# Molecular recognition of a VAC14 homolog by a nanobody

The target is the protein VAC14 homolog from Mesangiospermae.

Target sequence: MADALSVIPAAVLRNLSDKLYEKRKNAALEVEGIVKQLAAAGDHDKITAVIKLLTTEFTYSPQSNHRKGGLIGLAAATVGLTTEAAQHLEVSFCI

Starting nanobody, numbered sequentially along the chain: QVQLQESGGGLVQAGGSLRLSCAASGNEDDYFLMGWYRQAPGKEREFVAAIFYSGSPAYADSVKGRFTISRDNAKNTVYLQMNSLKPEDTAVYYCASIMYDYWGQGTQVTVSS

This is the structural model for those sequences.
């Protein structure tokens, strides 16, 4: 849990749960970039912490804006993981 | 408007214990992620602990095993139990609504050798 809070700025967490879609979307893009950086660094513990934060605290929140933030954030994290994995496969084939 | 009021600070000998409280008033949505920060003289404010509305806690490495954060959602209050206190724990402790950048006035904790 503390690992996720160390890599995701508090402002990103707030905007991820904002009532305005544009703020949630922009925050989700920041989450995607963070997860891509963590995946490139091989920091699997922090990636796991980010996903756990978004699933357990946001997606299952009793408040609608937190749930919306959790869902868009998880989608962004998945894209960040998928993009980095594809890049790694491409490099391996080229060797 | 969100207001945060800390209490429970004071002077204690090394190895002792203190319990801080943070009473929150205002919109419950703003208390989703609550925490404690501390600032020693001449140092930057540092993270101590956080707690989600669910009760899930997070701790800085320097306080793990010694400090316990908890909350009572019915009273809208967050607690920090500080055990095995060290002189390096001396600081002003601030309660915060982390996602909304709301802060209390701070409470002094002084740990004597």
């Amino acid at each position: 849990m503390a690992d996720a809070l160390s890599v995701i700025p508090a402002a990103v967490l707030r905007n991820l749960s904002d009532k305005l879609y544009e703020k949630r979307k922009n925050a989700a893009l920041e989450v995607e970039g963070i997860v891509k950086q963590l995946a490139a660094a091989g920091d699997h513990d922090k990636i796991t912490a980010v996903i756990k934060l978004l699933t357990t605290e946001f997606t299952y929140s009793p408040q609608s804006n937190h749930r919306k933030g959790g869902l868009i954030g998880l989608a962004a994290a998945t894209v960040g993981l998928t993009t980095e994995a594809a890049q790694h496969l491409e490099v391996s084939f080229c060797i | 408007q969100v207001q945060l009021q800390e209490s429970g600070g004071g002077l204690v000998q090394a190895g002792g214990s203190l319990r801080l409280s943070c009473a929150a008033s205002g919109n419950e949505d703003d208390y989703f992620l609550m925490g404690w920060y501390r600032q020693a003289p001449g140092k930057e404010r540092e993270f101590v602990a956080a707690i989600f509305y669910s009760g899930s806690p997070a701790y800085a490495d320097s306080v793990k095993g010694r400090f316990t954060i908890s909350r009572d959602n019915a009273k809208n209050t967050v607690y920090l139990q500080m055990n095995s206190l060290k002189p390096e724990d001396t600081a002003v402790y601030y309660c915060a609504s982390i996602m909304y950048d709301y802060w209390g006035q701070g409470t002094q904790v002084t740990v004597s050798s």

The structures and binding effects described here all come from computation, and none has been measured.

## CDR2 and the target's N-terminus

The first round makes the mutation F52N in the binder's CDR2, where the phenylalanine lies against target residues M1, L53 and E57. The predicted effect on binding is strongly unfavorable, and the starting design remains the parent sequence. The variant has no reliable bound arrangement. A small polar amide probably cannot replace the nonpolar surface that the ring offers M1 and L53 in this setting.

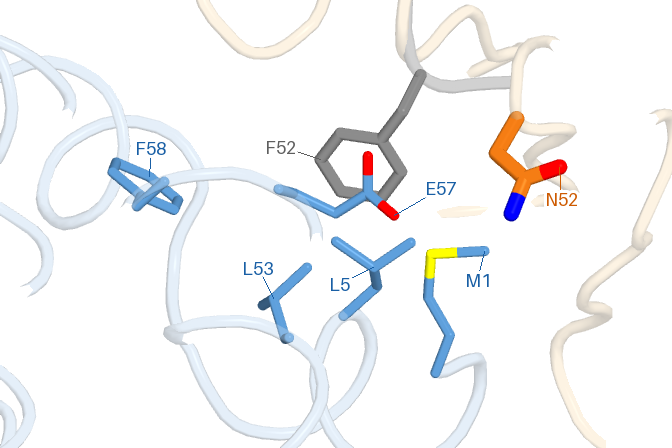
F52N is shown near target M1, L5, L53, E57 and F58, with the old side chain in gray, the new one in orange and the target's residues in blue. Throughout, dashed lines are the polar contacts of just the one model drawn; the discussion ignores those that don't recur across predictions.

Round 2 tries A58F, also in CDR2, at an alanine that touches the target's M1 and A2. Carrying A58F, the binder is expected to attach much less firmly, so the mutation is set aside. Again no convincing complex emerges. With the rest of the starting interface unchanged, there may be too little room for a ring where a methyl group sat.

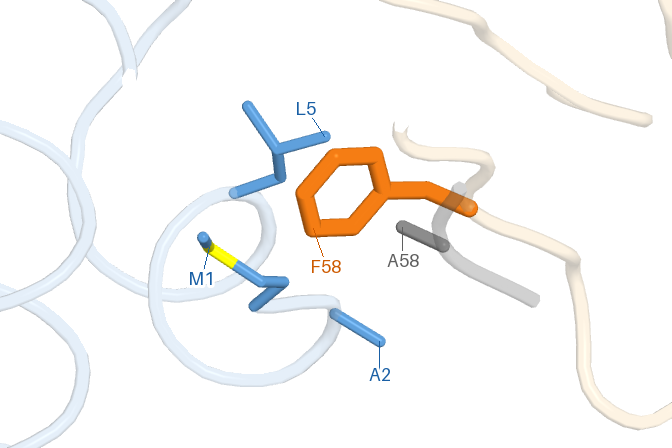
A58F is shown with target M1, A2 and L5.

## The CDR1 margin

Round 3 introduces Y31L at a CDR1 tyrosine that has no lasting contact with the target. After Y31L, the binder is predicted to hold on more tightly than the parent sequence does, and the mutation is carried forward. The leucine makes no lasting contact either. An effect on the shape of the loop is possible, but the contacts do not explain the gain.

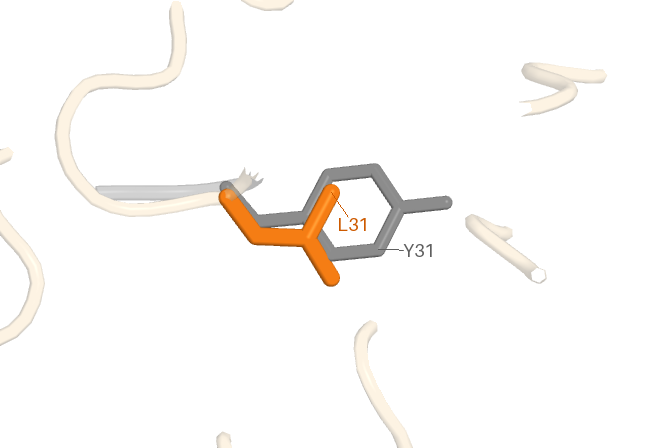
Y31L is shown with no target residue close enough to be drawn.

## CDR2 and CDR3 together

Round 4 combines F52N, A58F and D101G. In the parent sequence, F52 meets target M1, L53 and E57, A58 meets target M1 and A2, and D101 in CDR3 has no persistent partner. The triple variant's affinity is estimated to be higher than that of the parent sequence, and all three mutations are kept.

The binder now sits differently. Its N52 rests against target E57 and hydrogen bonds to it, its F58 covers target M1 and A2, and its G101 grazes target R14. Binder F32 leaves target E57 and F58 and picks up P62, while binder S54 loses its hydrogen bond to E57. Binder L33 and Y37 gain contacts with target E57 and A10, respectively.

Two mutations that fare badly alone thus belong to a favorable combination. Perhaps removing one ring near target M1 makes room for another, or the glycine permits the shift. This round cannot divide the credit among them.

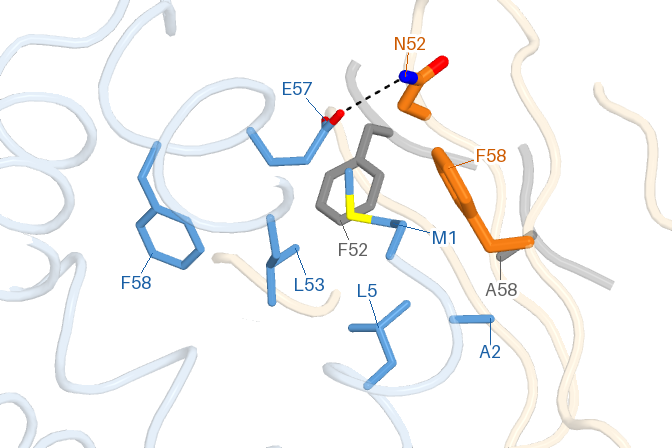
F52N and A58F are shown with target M1, A2, L5, L53, E57 and F58.

## CDR3 beside target H66

Round 5 tests Y100R at a CDR3 tyrosine that now leans on the target's H66. For this variant, we would expect binding to be far weaker than that of the parent sequence, which is retained. The arginine only brushes target R14 and H66. It likely gives up a useful ring contact with the histidine while bringing a positive charge close to that of R14.

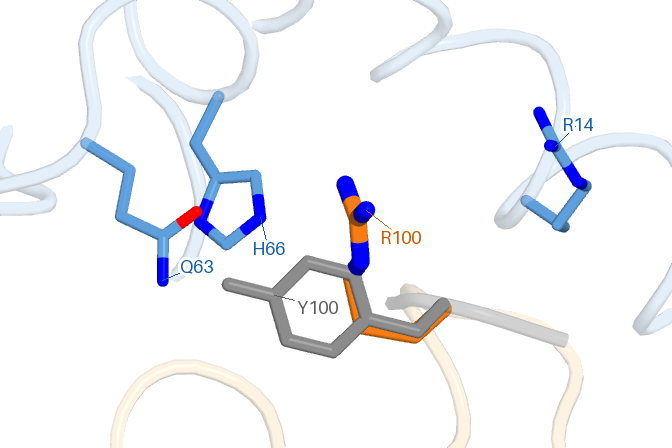
Y100R is shown with target R14, Q63 and H66.

## The CDR2 loop and its neighbors

Round 6 makes Y53K, replacing a CDR2 tyrosine that forms no stable contact with the target. The computed effect on affinity is highly beneficial, and Y53K joins the parent sequence. The lysine has no stable partner either, so direct contacts leave this large gain unexplained. The added charge or a change in the loop's preferred shape could contribute.

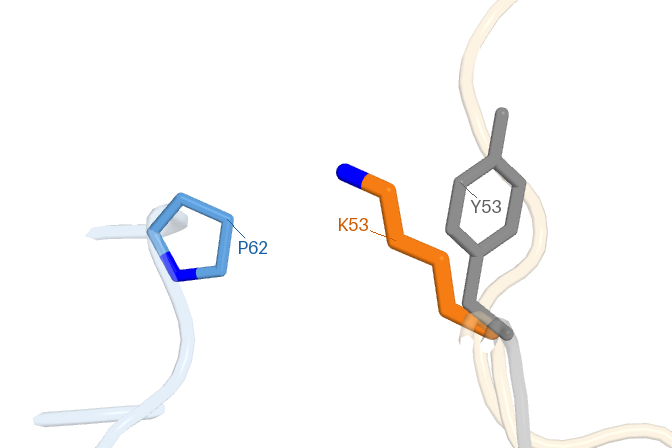
Y53K is shown with target P62.

Round 7 brings S56T to the same loop. This serine hydrogen bonds to target E57 in the starting design but has no regular contact in the current parent sequence. The modelled effect is neutral for binding, and serine stays. Threonine also remains free of the target, so its extra methyl group appears to have nothing to fill or disturb.

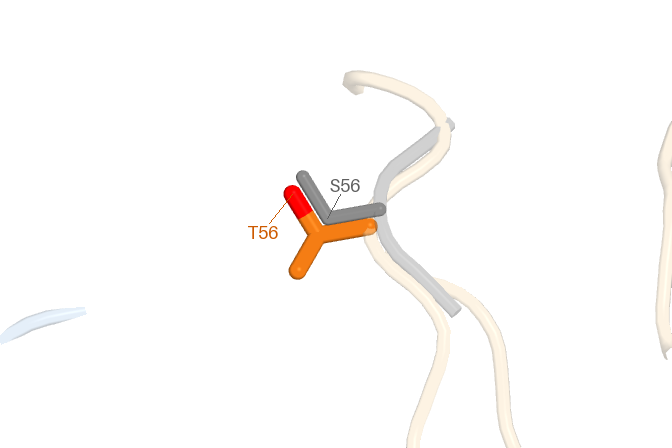
S56T is shown with no target residue near enough to be drawn.

Round 8 turns to neighboring CDR1 with L33E, at a leucine in light contact with target L5, L53 and E57. Carrying L33E, the binder is predicted to attach far less firmly, and the leucine is kept. No dependable pose is found. A carboxylate here would face two leucines and another carboxylate, plausibly losing hydration and meeting repulsion at once. Even a lightly engaged position can restrict the chemistry allowed there.

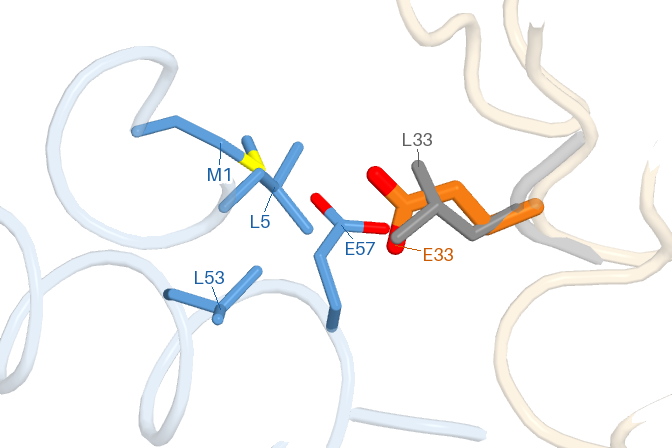
The L33E variant is laid onto the earlier design's pose, beside target M1, L5, L53 and E57.

Round 9 tries Y59K in CDR2, where the tyrosine just reaches the target's A2. After Y59K, the modelled binder holds on about as tightly as the parent sequence does, and the mutation is not adopted. The lysine makes glancing contact with target D3, while binder L33 settles against target L5 and binder Y100 against target H66. Although lysine and aspartate have opposite charges, so loose an encounter probably adds little.

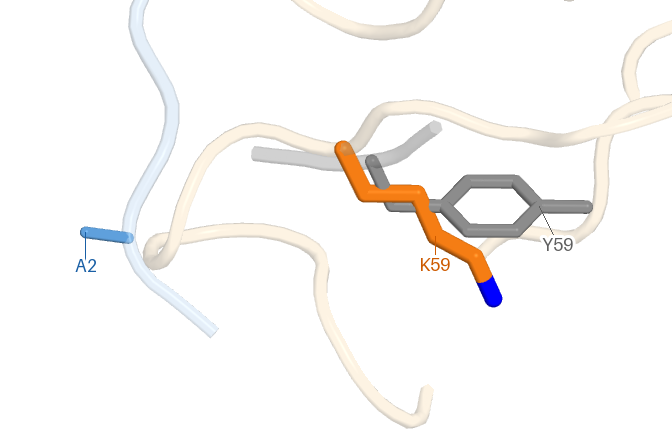
Y59K is shown with target A2.

## CDR3 along the helix bearing L13 and R14

Round 10 makes Y100I. In the present parent sequence, the tyrosine lightly touches target R14, Q63 and H66. The variant's affinity is estimated to be much lower, so the tyrosine stays. With isoleucine, the binder cannot be placed with confidence. Together with Y100R, this suggests that neither a branched aliphatic group nor a long cation substitutes for a flat ring among these polar residues.

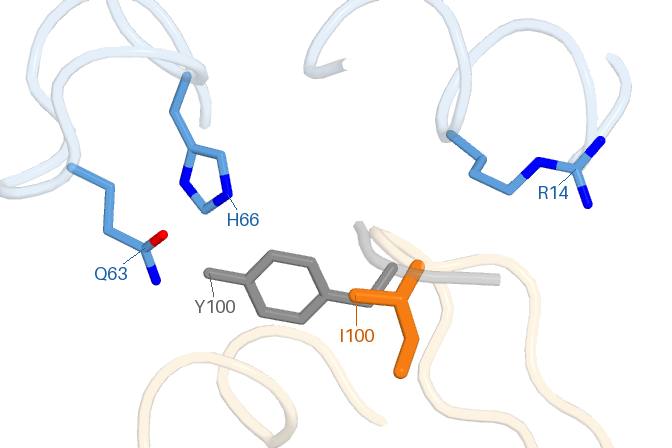
Y100I is shown with target R14, Q63 and H66.

Round 11 introduces G101E at the glycine that skims target R14. Here we would expect far weaker binding than with the parent sequence, and glycine is retained. The complex has no well-defined arrangement, despite the apparent opportunity for a salt bridge. In the shifted pose, position 101 may have little space for a side chain, or may need the backbone freedom of glycine.

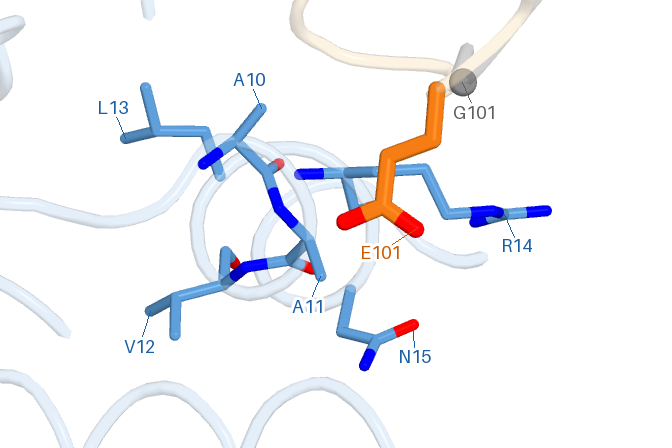
The G101E variant is laid onto the earlier design's pose, beside the target stretch from A10 to N15.

Round 12 tests Y100F, removing only the hydroxyl from the tyrosine that borders target R14, Q63 and H66. The predicted effect on affinity is detrimental, though less severe than with arginine or isoleucine, and the parent sequence stands. F100 lies against target H66, and its backbone hydrogen bonds to target R14. The ring seems to preserve part of what tyrosine provides. The hydroxyl may suit these polar surroundings, but no specific contact accounts for its advantage.

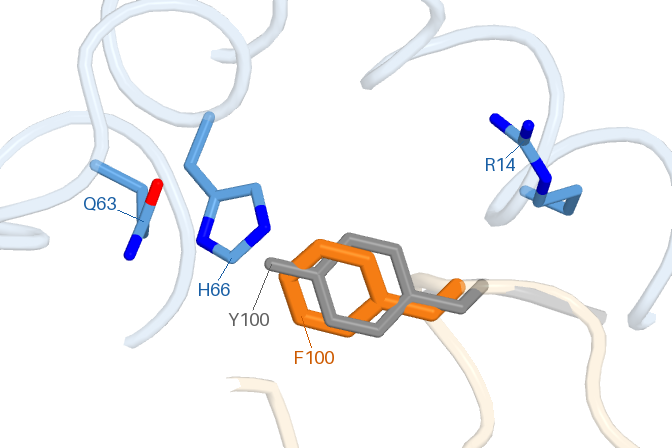
Y100F is shown with target R14, Q63 and H66.

Round 13 places I98D in CDR3, at an isoleucine nestled against the target's L13. The computed effect is strongly unfavorable for binding, and the mutation is dropped. No credible bound structure results. Aspartate presumably removes a hydrophobic contact and asks a charged group to shed water beside a leucine.

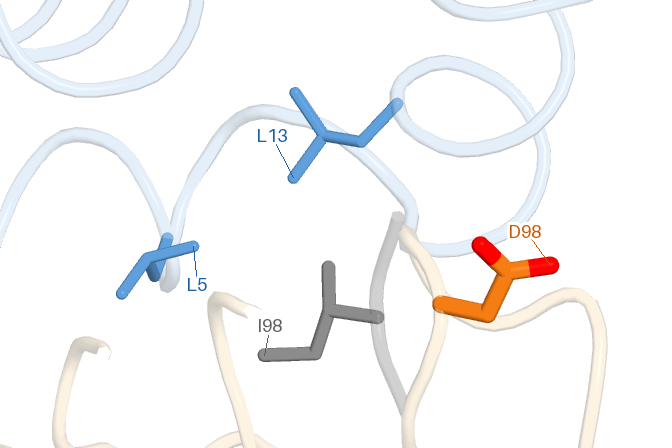
The I98D variant is laid onto the earlier design's pose, beside target L5 and L13.

Round 14 changes the same partner of target L13 with I98A. Carrying this mutation, the binder is expected to attach much less firmly, so isoleucine remains. The alanine touches target A10 instead of L13, and binder Y100 gains closer contact with target H66. Since alanine introduces no charge, the two substitutions at position 98 together suggest a need for enough nonpolar bulk to reach L13.

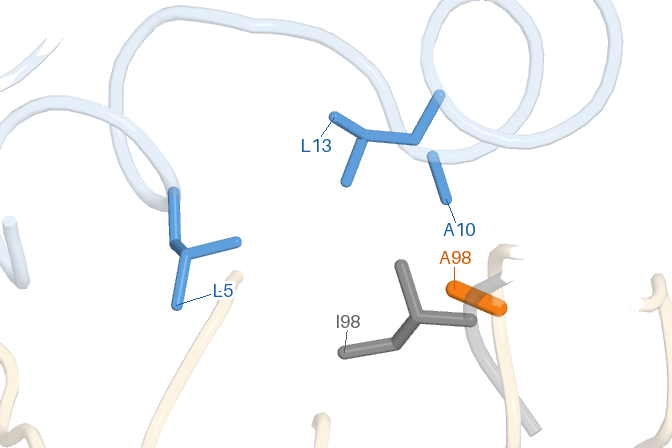
I98A is shown with target L5, A10 and L13.

Round 15 tries G101R at the glycine on the fringe of target R14. After G101R, the binder is predicted to hold on far more loosely than the parent sequence does, and glycine again stays. Its placement on the target is uncertain. Repulsion from R14 could contribute, but glutamate also fares badly here, so crowding or backbone strain better fits both results.

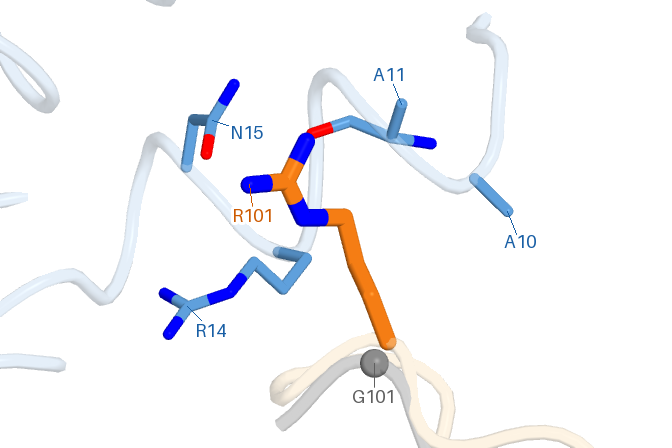
The G101R variant is laid onto the earlier design's pose, beside target A10, A11, R14 and N15.

## The surface around target M1 and E57

Round 16 makes F58A in the binder, restoring the original alanine in place of the ring that rests on target M1. The variant's affinity is estimated to be much lower than that of the parent sequence, which keeps its phenylalanine. Alanine still touches target M1 and A2, and binder Y100 draws against target H66, but a methyl group likely covers much less of the methionine.

This reversal isolates the value of binder F58 in the current design. Set beside round 2, it shows that the preferred size at one position can depend on the rest of the binder.

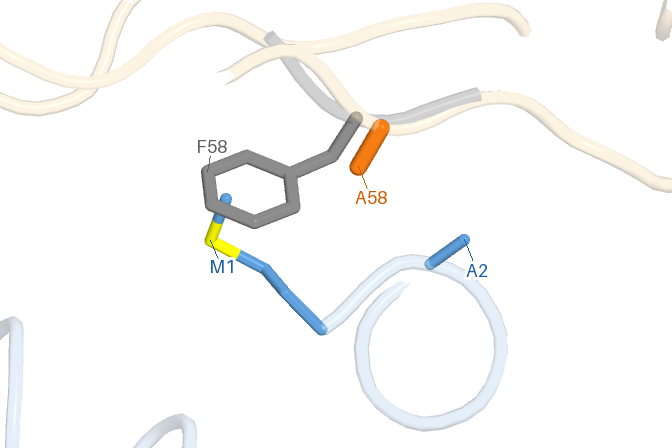
The binder mutation F58A is shown with target M1 and A2.

Round 17 combines N52Y, F58L and G101D. Beforehand, binder N52 hydrogen bonds to target E57, binder F58 lies on target M1, and binder G101 narrowly reaches target R14. We would expect this variant to bind far more weakly than the parent sequence, and none of its mutations is kept. It yields no trustworthy pose. Losing the amide, losing the ring at 58 and restoring a side chain at 101 could each do harm, but their effects cannot be separated.

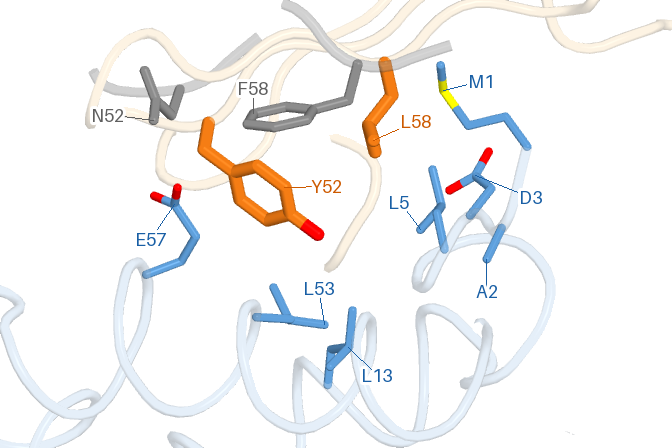
The binder mutations F58L and N52Y are shown with target M1, A2, D3, L5, L13, L53 and E57.

## CDR3 against target S17, F58 and H66

Round 18 introduces M99F. The methionine fits against target F58 and H66, and its backbone hydrogen bonds to target S17. The modelled effect on affinity is severely detrimental, so methionine is retained. Phenylalanine preserves these interactions and adds packing against target S17 and E57, while binder Y100 closes on target H66. The contacts alone do not explain the loss, though a rigid ring may fit less comfortably than a flexible methionine.

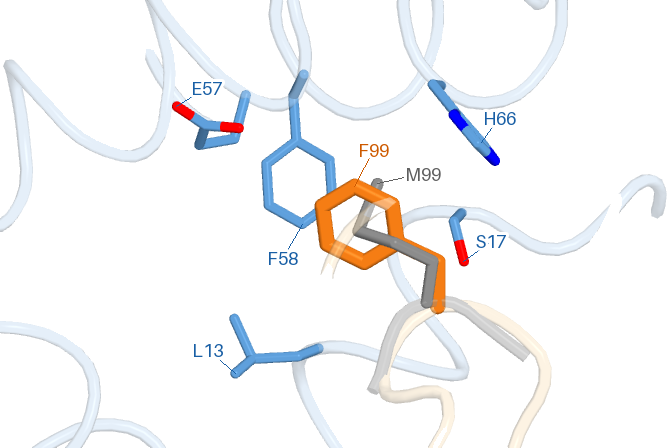
M99F is shown with target L13, S17, E57, F58 and H66.

## The assembled interface

The best design overall is the parent sequence established in round 6, carrying Y31L, F52N, Y53K, A58F and D101G. It is predicted to bind far better than the starting nanobody, with a confidently modelled interface.

Final sequence: QVQLQESGGGLVQAGGSLRLSCAASGNEDDLFLMGWYRQAPGKEREFVAAINKSGSPFYADSVKGRFTISRDNAKNTVYLQMNSLKPEDTAVYYCASIMYGYWGQGTQVTVSS

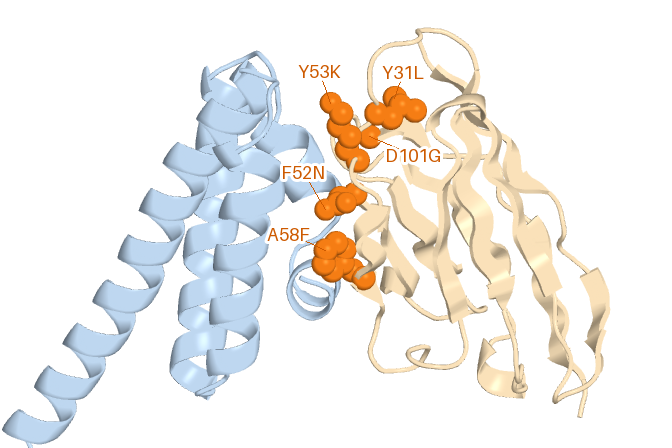
The whole final complex is shown with the target in pale blue, the binder in pale orange and the side chains that differ from the start as orange spheres.

## What the target asks of a binder

The predictions favor well-fitted nonpolar side chains at three binder positions: an aromatic F58 on target M1, a bulky aliphatic I98 on target L13, and a flexible M99 against target F58 and H66, its backbone bonded to S17. Binder N52 supplies a polar partner for target E57, although it is favored only in combination with F58 and G101.

Other contacts are present but untested by mutation. Binder F32 meets target P62, Q63 and H66, framework F47 meets target L5 and S6, and framework Y37 and W103 meet target A10. Binder D61 lies near the like-charged target D3, a possible liability.

Around this core, the predictions favor tyrosine at binder position 100, glycine at 101 and leucine over glutamate at 33. They also favor L31 and especially K53, for reasons the contacts do not reveal, and are indifferent to S56T and Y59K. They argue against acidic groups at 33 or 98, a long side chain of either charge at 101, shrinking 58 or 98 to alanine, and replacing M99 with phenylalanine. These preferences belong to the final pose and may change if the binder sits differently.